The target is a lipocalin-like domain-containing protein from a Marinimicrobia bacterium.

Target sequence: MKLFTILFTLMMMSCTISNESVINGAWQYVSGNYKSDDSTTNITSDDVKSIKIYSNNHYSLITQFVSSDNFFAHSGLFNLDGESYTESFKIHKNTEKIGKSETFRYELNNNQLIISNDYMREVWEKIEE

Starting minibinder sequence: MSLSVDEAIAVLKENISDIKPLSKDGVTVEASKSNDKYTRFSVYYKGHPFAELVKYPDGEVKLARSLEDRVGGN

Predicted structure:
């Protein structure tokens, strides 16, 4: 009886996959739609190359723009809570951002991460080894 | 209102401190929104989105957005 219950419990626990587990790894920018009061801009991976890496509640982002030799980078902590995705900035090109955070909605599956708010929607794709 | 390539490049150089020199032949400027308050322009460099500028009736032109301000959840 007790041995069977322990084995059943272990089997149930081993079948659970969390969003924190799924998000870990490297993701590449696919596209983004960005709204302002009077315009919409569509950006794709032909316009920018960007990689975002998640590990142990930390993230790092590096972006390279085709029309610029510079790159943009920031890193810090991330948190997933329900449908909310929060980045807390520890290193940022814009030093005014350090110590602040940004919260977005997210959708996540094994191969796609979508980050959005009322003004933007970004699609990221898992980089497979 | 209209915005020339020379005007666009001048505004970008003044407002983006780390900008590489722009070849005029690679720059295109396209009006995206216009009303009696302002005209918004999309600037492309070598066929890629680069920045958005706003021109006011008094002739003043401001940087509204650069591509760096968009991507990555900024």
């Amino acid at each position: 009886m007790k041995l069977f219950t322990i084995l059943f419990t272990l089997m149930m626990m081993s079948c659970t996959i969390s969003n924190e587990s799924v998000i870990n790894g490297a993701w590449q920018y696919v596209s983004g739609n960005y709204k302002s009061d009077d315009s919409t801009t569509n950006i794709t991976s032909d316009d920018v190359k960007s990689i975002k890496i998640y590990s142990n509640n930390h993230y790092s982002l590096i972006t390279q723009f085709v029309s610029s030799d510079n790159f943009f980078a920031h890193s810090g902590l991330f948190n997933l809570d329900g449908e909310s995705y929060t980045e807390s900035f520890k290193i940022h090109k814009n030093t005014e951002k350090i110590g602040k955070s940004e919260t977005f909605r997210y959708e996540l599956n094994n191969n796609q991460l979508i980050i959005s708010n009322d003004y933007m929607r970004e699609v990221w794709e898992k980089i497979e080894e | 209102m209209s915005l020339s390539v020379d005007e666009a490049i001048a505004v970008l150089k003044e407002n983006i401190s780390d900008i590489k020199p722009l070849s005029k032949d690679g720059v295109t400027v396209e009006a995206s929104k216009s009303n009696d308050k302002y005209t918004r322009f999309s600037v492309y460099y070598k066929g890629h989105p680069f920045a958005e500028l706003v021109k006011y009736p008094d002739g003043e032109v401001k940087l509204a957005r650069s591509l760096e301000d968009r991507v990555g959840g900024n």

All structures here are predicted, and every effect on binding is a computed judgment of the modelled interface, not a measurement.

The first mutant, S17P in a binder loop, leaves predicted affinity essentially unchanged. The serine has no consistent contact with the target, while the proline hydrogen bonds to target K93 through its backbone. Elsewhere, binder K33 gains a salt bridge to target D38, but binder R40 loses its packing on D38 and its hydrogen bond to target S39. The gains and losses may simply cancel. The starting design remains the template, the best design so far and the one that receives the next mutation.

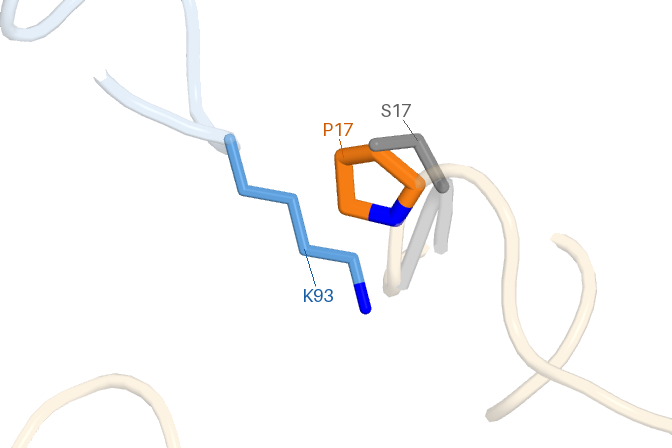
S17P near target K93, with the old binder laid onto the new pose; in close-ups the old side chain is gray, the new one orange and target residues blue. Each close-up shows one of several predicted models, with close polar atoms joined by dashes; only those that persist from model to model count as bonds in the text.

K33Y, in the binder's first strand, comes out ahead in the prediction. Both the lysine and the tyrosine pack against target D38, and a few contacts elsewhere disappear, including the hydrogen bonds from binder R40 and E52 to target S39. The contacts therefore don't explain the gain. Tyrosine generally suits β-strands, and its ring may give the target's loop a firmer surface to rest on than a flexible lysine does. The K33Y mutant becomes the template.

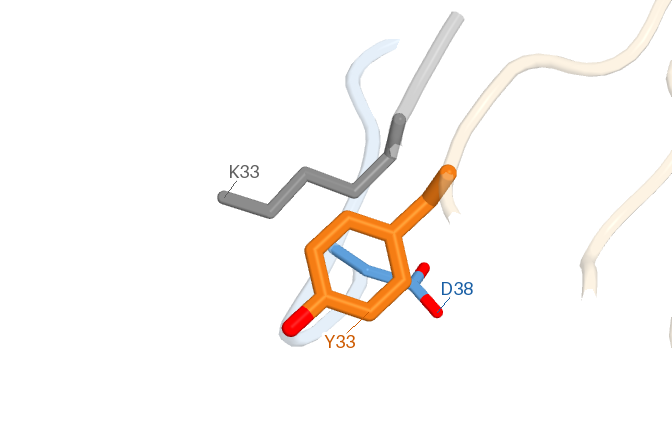
K33Y beside target D38.

With H48Y, in the third strand, predicted affinity decreases sharply. The histidine packs against target D47 and hydrogen bonds to it, whereas the tyrosine mutant cannot be placed on the target with any confidence. Tyrosine is longer and carries its polar group farther out, so it plausibly cannot reproduce that close fit, though there is no reliable structure to check this against. H48 stays.

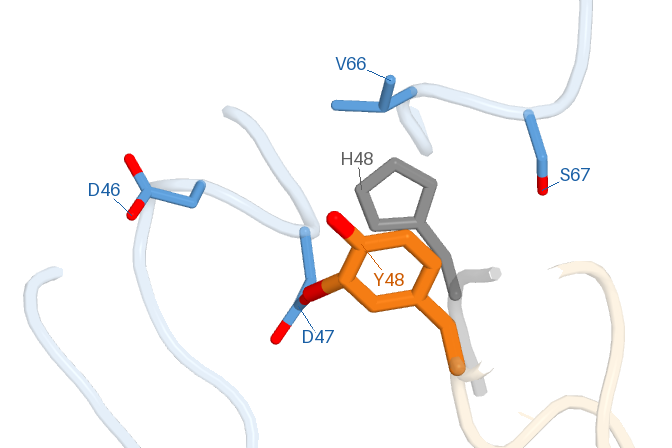
H48Y with target D46, D47, V66 and S67.

L67F, in the loop near the binder's C-terminus, falls behind the template in the prediction. The leucine rests on target I43 and F65. Phenylalanine keeps both and also reaches target Y34 and T41, while binder E68 loses its packing against target F72. Touching more of the target does not help here, perhaps because the rigid ring shifts the neighbouring residues out of their preferred positions. The template keeps its leucine.

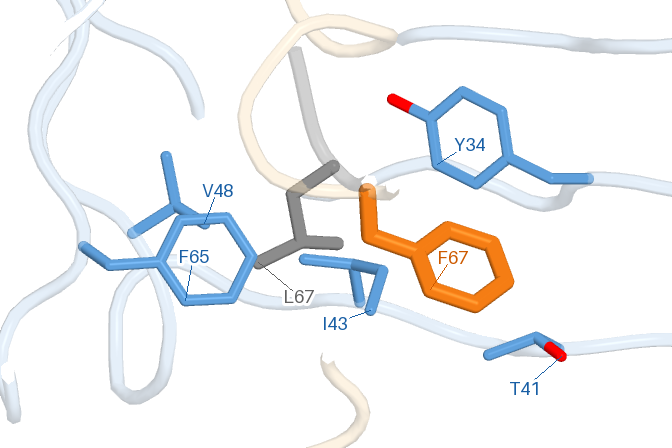
L67F among target Y34, T41, I43, V48 and F65.

Predicted affinity also decreases with G73F, next to the end of the binder chain. The glycine makes a backbone hydrogen bond to target E122, and the phenylalanine trades it for packing against target F72. Glycine can adopt backbone angles that other residues find costly, so the tail may need that freedom to approach E122. The mutation is dropped.

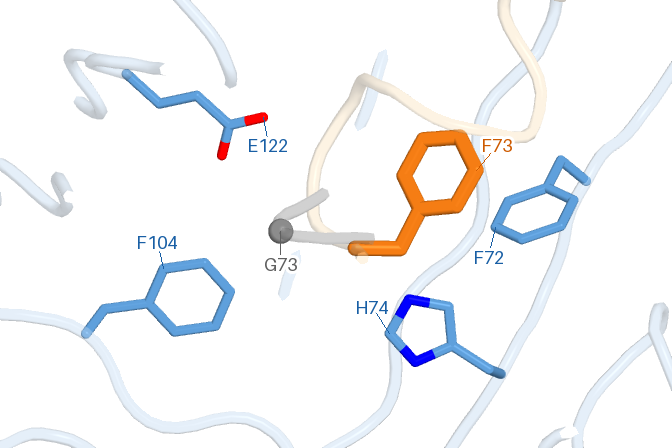
G73F with target F72, H74, F104 and E122.

R40L, in the second strand, brings a large increase in predicted affinity. The arginine packs against target D38 and forms a salt bridge with it, and the leucine keeps only the packing. However, binder R65 now makes a salt bridge to D38 and packs against target S36, while binder E52 moves its hydrogen bond from target T41 to S39. A reasonable reading is that leucine gives D38 a compact nonpolar support and leaves room for a better-placed arginine to supply the charge. The template now carries K33Y and R40L.

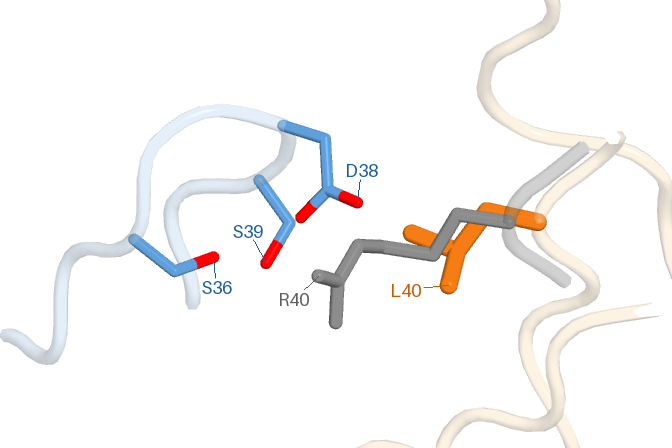
R40L with target S36, D38 and S39.

F50E, in the third strand, comes out behind in the prediction. The phenylalanine lies against target F65 and N70. Glutamate still touches F65 and adds a hydrogen bond to target S68, but it loses N70, and the backbone hydrogen bonds from binder G72 to target H74 and from binder N74 to target H92 go too. A charged group is probably a poor substitute for a ring beside the nonpolar F65, so F50 is kept.

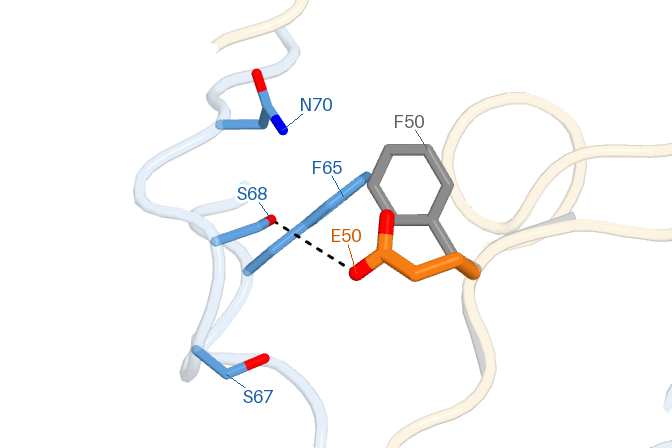
F50E with target F65, S67, S68 and N70.

The loop mutation L22K lowers predicted affinity. The leucine only grazes target N70, and the lysine brushes the target stretch from V66 to D69 without forming a salt bridge. Nearby, binder K20 loses its packing and backbone hydrogen bond with N70, and binder S17 loses the backbone hydrogen bond to target K93 that it makes in this template. L22 may matter mainly for holding its own loop in shape, and it stays.

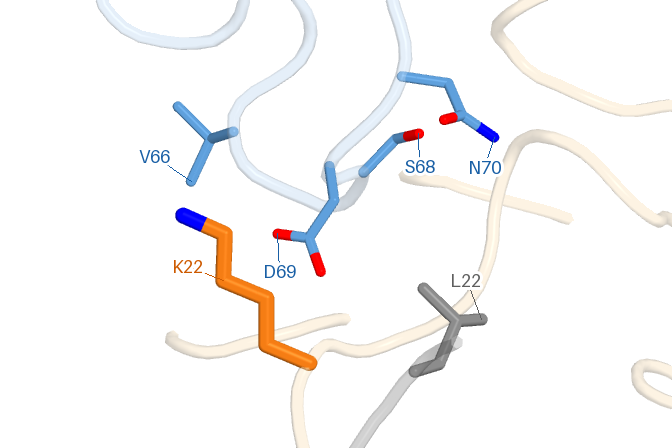
L22K near target V66, S68, D69 and N70.

L67F, tried again on the template that now includes R40L, comes out far behind in the prediction. Here the leucine contacts target I43, V48 and F65, a thoroughly hydrophobic set. The phenylalanine touches T41 and I43 instead, giving up V48 and F65, and new hydrogen bonds from binder R65 and E68 do not make up for it. The ring seems to be the wrong shape for this patch in either background and is again discarded.

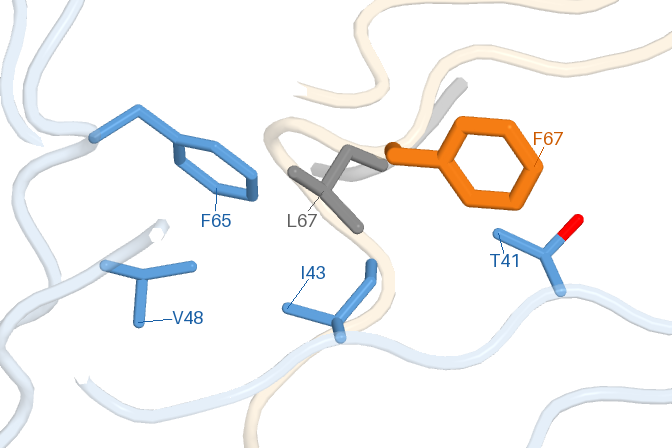
L67F with target T41, I43, V48 and F65.

For L40H, predicted affinity drops steeply. The leucine packs against target D38, but the histidine finds no stable contact with the target. Binder Y38 also stops packing on D38, and binder R65 loses both its salt bridge to D38 and its contact with target S36. This supports the idea that leucine helps organize the whole cluster around D38, which a polar ring apparently cannot do. L40 is retained.

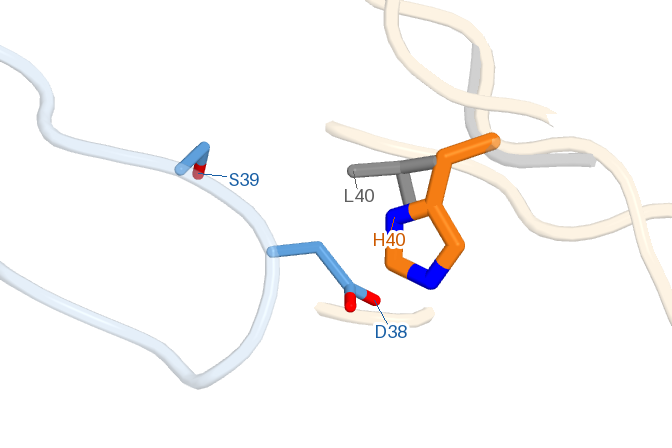
L40H near target D38 and S39.

L67M puts the binder behind the template in the prediction. Like phenylalanine in this background, methionine touches target T41 and I43 and lets go of V48 and F65. Binder F50 loses its contact with target F65 as well. Methionine is hydrophobic and close to leucine in size, so the likely problem is that its unbranched, flexible chain fills the space differently. It is not carried forward.

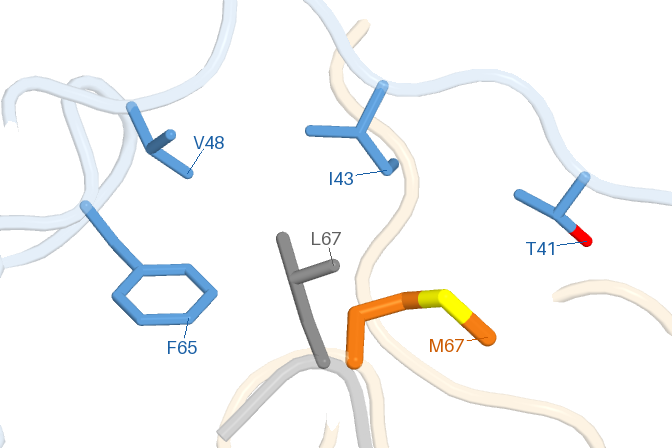
L67M with target T41, I43, V48 and F65.

E68D, at the next loop position, causes a large decrease in predicted affinity. The glutamate packs against target F65, F72 and K93 and forms a salt bridge with K93. With aspartate, the prediction yields no dependable binding arrangement. The charge is the same, which points to length: a side chain one methylene shorter probably cannot both lie along the aromatic rings and reach the lysine. E68 stays.

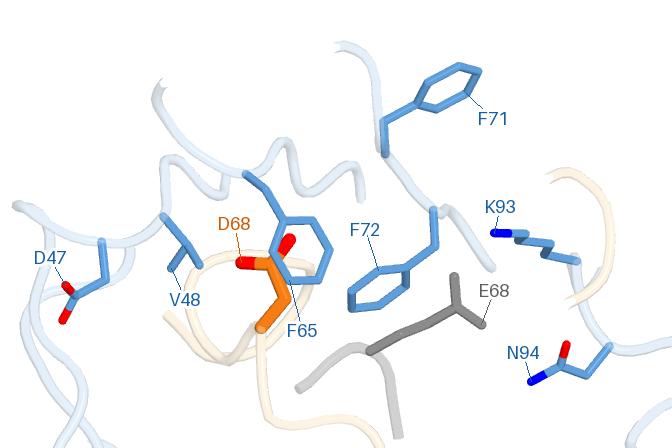
E68D, with the mutant laid onto the earlier design's pose, among target residues including F65, F72 and K93.

Trimming the same loop with V71A decreases predicted affinity. The valine contacts target Y29 and Y34, while alanine reaches only Y34. Binder R70 picks up a hydrogen bond to target S36, but binder S17 and K20 lose their holds on target K93 and N70, respectively. Valine's extra methyl groups appear to be needed to span both tyrosines, and the template keeps them.

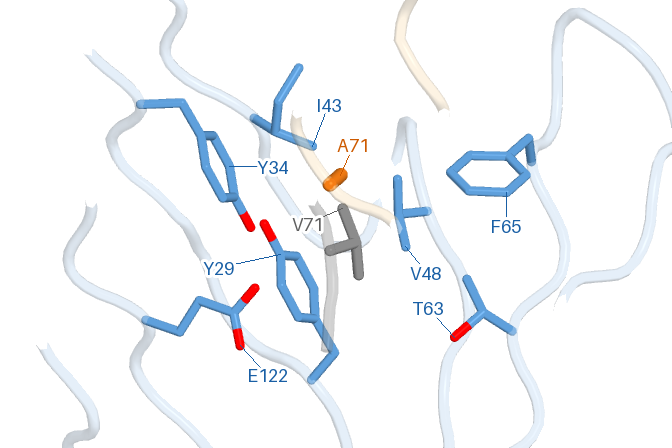
V71A with target Y29, Y34 and neighbouring residues.

The E52Q mutant, altered in the third strand, trails the template in the prediction. Glutamate and glutamine both hydrogen bond to target S39, so the direct contact does not account for the difference. The losses are elsewhere, including binder R65 against target S36 and binder F50 against target F65. The negative charge might strengthen the hydrogen bond or help position R65, but that is a guess. The mutation is not adopted.

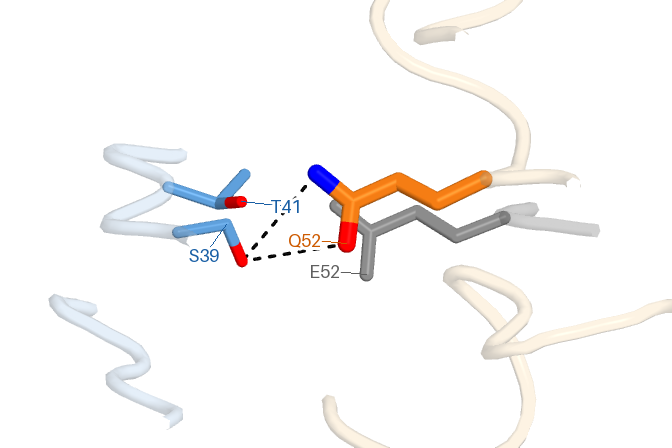
E52Q with target S39 and T41.

E68F lands far behind in the prediction. The phenylalanine keeps the glutamate's packing against target F65 and F72 and adds N70, but it loses all contact with target K93, including the salt bridge. The salt bridge from binder R65 to target D38 also breaks. Together with the aspartate mutant, this suggests that position 68 needs both the negative charge and glutamate's reach, so it is left as it is.

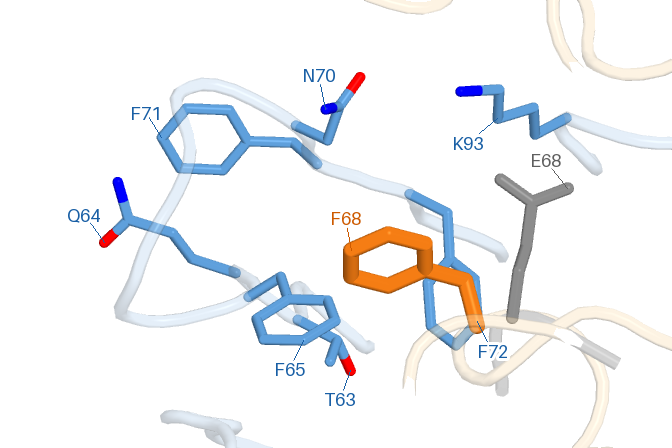
E68F with target F65, N70, F72, K93 and their neighbours.

With L40E, predicted affinity decreases by a wide margin. Where leucine packs against target D38, the glutamate makes only glancing contact with target S39. As in the histidine mutant, binder Y38 stops packing on D38 and binder R65 loses its salt bridge. Repulsion between the two carboxylates may add to the damage, but since arginine and histidine also trail leucine, the common lesson seems to be a preference for a compact nonpolar side chain. Leucine stays.

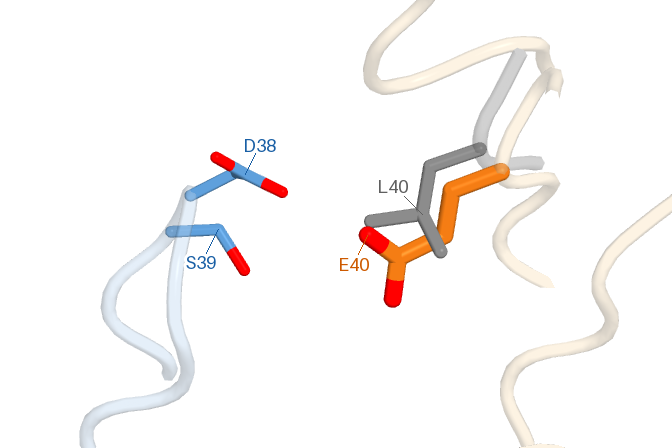
L40E near target D38 and S39.

L67A comes out well behind in the prediction, by a large margin. Alanine removes most of the side chain that contacts target I43, V48 and F65, and no trustworthy model of the complex emerges. The likely explanation is that this hydrophobic contact anchors the binder and a lone methyl group is too small to maintain it. The template is unchanged.

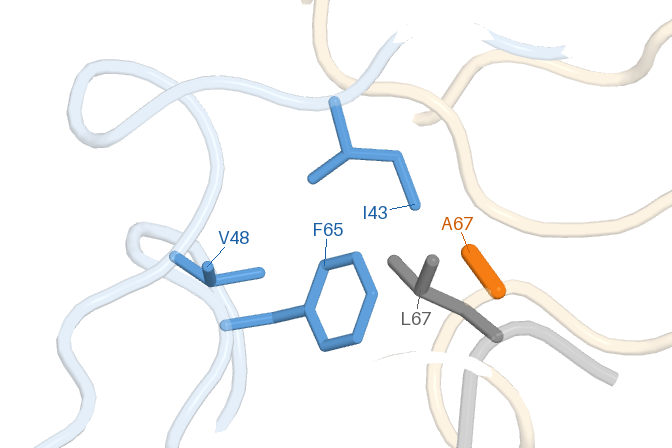
L67A with target I43, V48 and F65.

L67I finishes about level with the template in predicted affinity. Isoleucine keeps the contacts with target I43 and F65, although it loses V48, and binder S17 and K20 give up some contacts of their own. It is the only substitution tried here that holds up, which suggests that the site wants a branched aliphatic side chain of leucine's size. With no gain to be had, L67 remains.

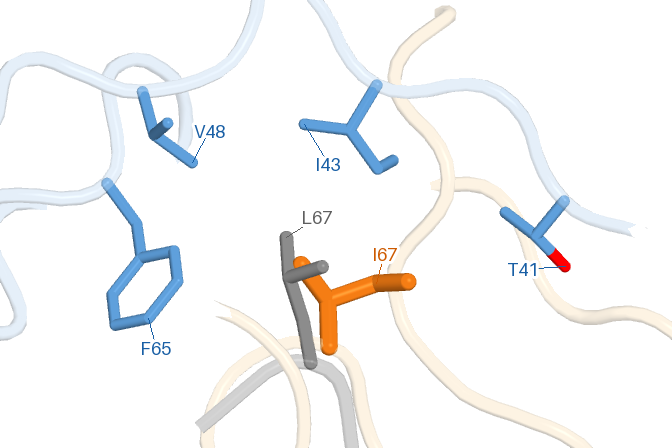
L67I with target T41, I43, V48 and F65.

R65H, in the binder's fourth strand, decreases predicted affinity. The arginine packs against target S36 and forms the salt bridge to target D38. Histidine keeps the S36 contact but not the bridge, and binder Y38 loses its packing on D38. Being shorter and mostly uncharged at neutral pH, histidine is presumably a weaker partner for the aspartate. R65 is kept.

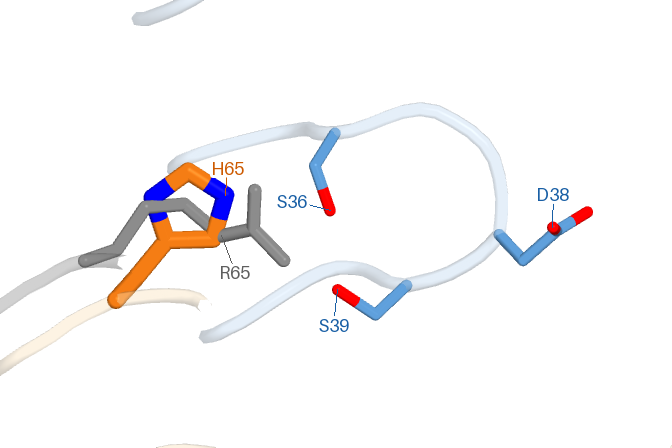
R65H with target S36, D38 and S39.

The best design overall is the starting binder with K33Y and R40L. It comes out far ahead of the start in the prediction, and its interface is modelled with confidence.

Final sequence: MSLSVDEAIAVLKENISDIKPLSKDGVTVEASYSNDKYTLFSVYYKGHPFAELVKYPDGEVKLARSLEDRVGGN

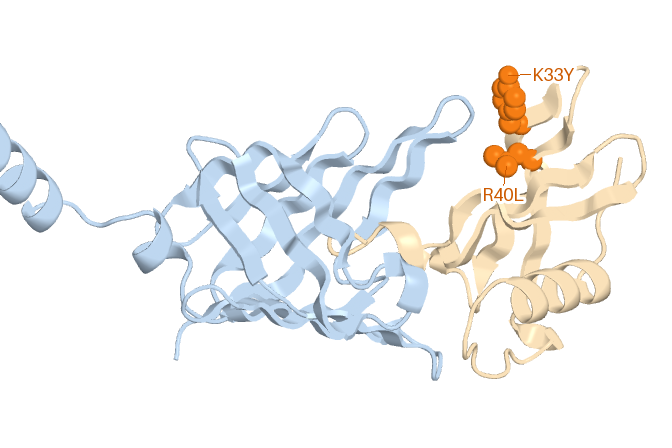
The whole final complex, with the target in pale blue, the binder in pale orange and the side chains that differ from the start as orange spheres.

Around target D38, the predictions favor packing from binder Y33, Y38 and L40, with a hydrogen bond from Y38 and a salt bridge from R65. Position 40 does best as leucine, and the charged or polar residues tried there all fare much worse. Close by, binder position 52 does better as glutamate than as glutamine opposite target S39.

On the target's hydrophobic and aromatic surface, the predictions favor a matching shape over extra bulk. Binder position 67 needs leucine or isoleucine against target I43 and F65, and phenylalanine, methionine and alanine are best avoided. Binder F50 against target F65 and binder V71 against target Y29 and Y34 are worth keeping, since adding charge at the former or shrinking the latter lowers predicted affinity.

Among the polar contacts, the predictions favor a full-length glutamate at binder position 68, lying along target F65 and F72 to reach K93, and histidine over tyrosine at binder position 48 opposite target D47. They also favor leaving binder L22 and G73 alone, probably because these residues shape the loops whose backbones hydrogen bond to the target.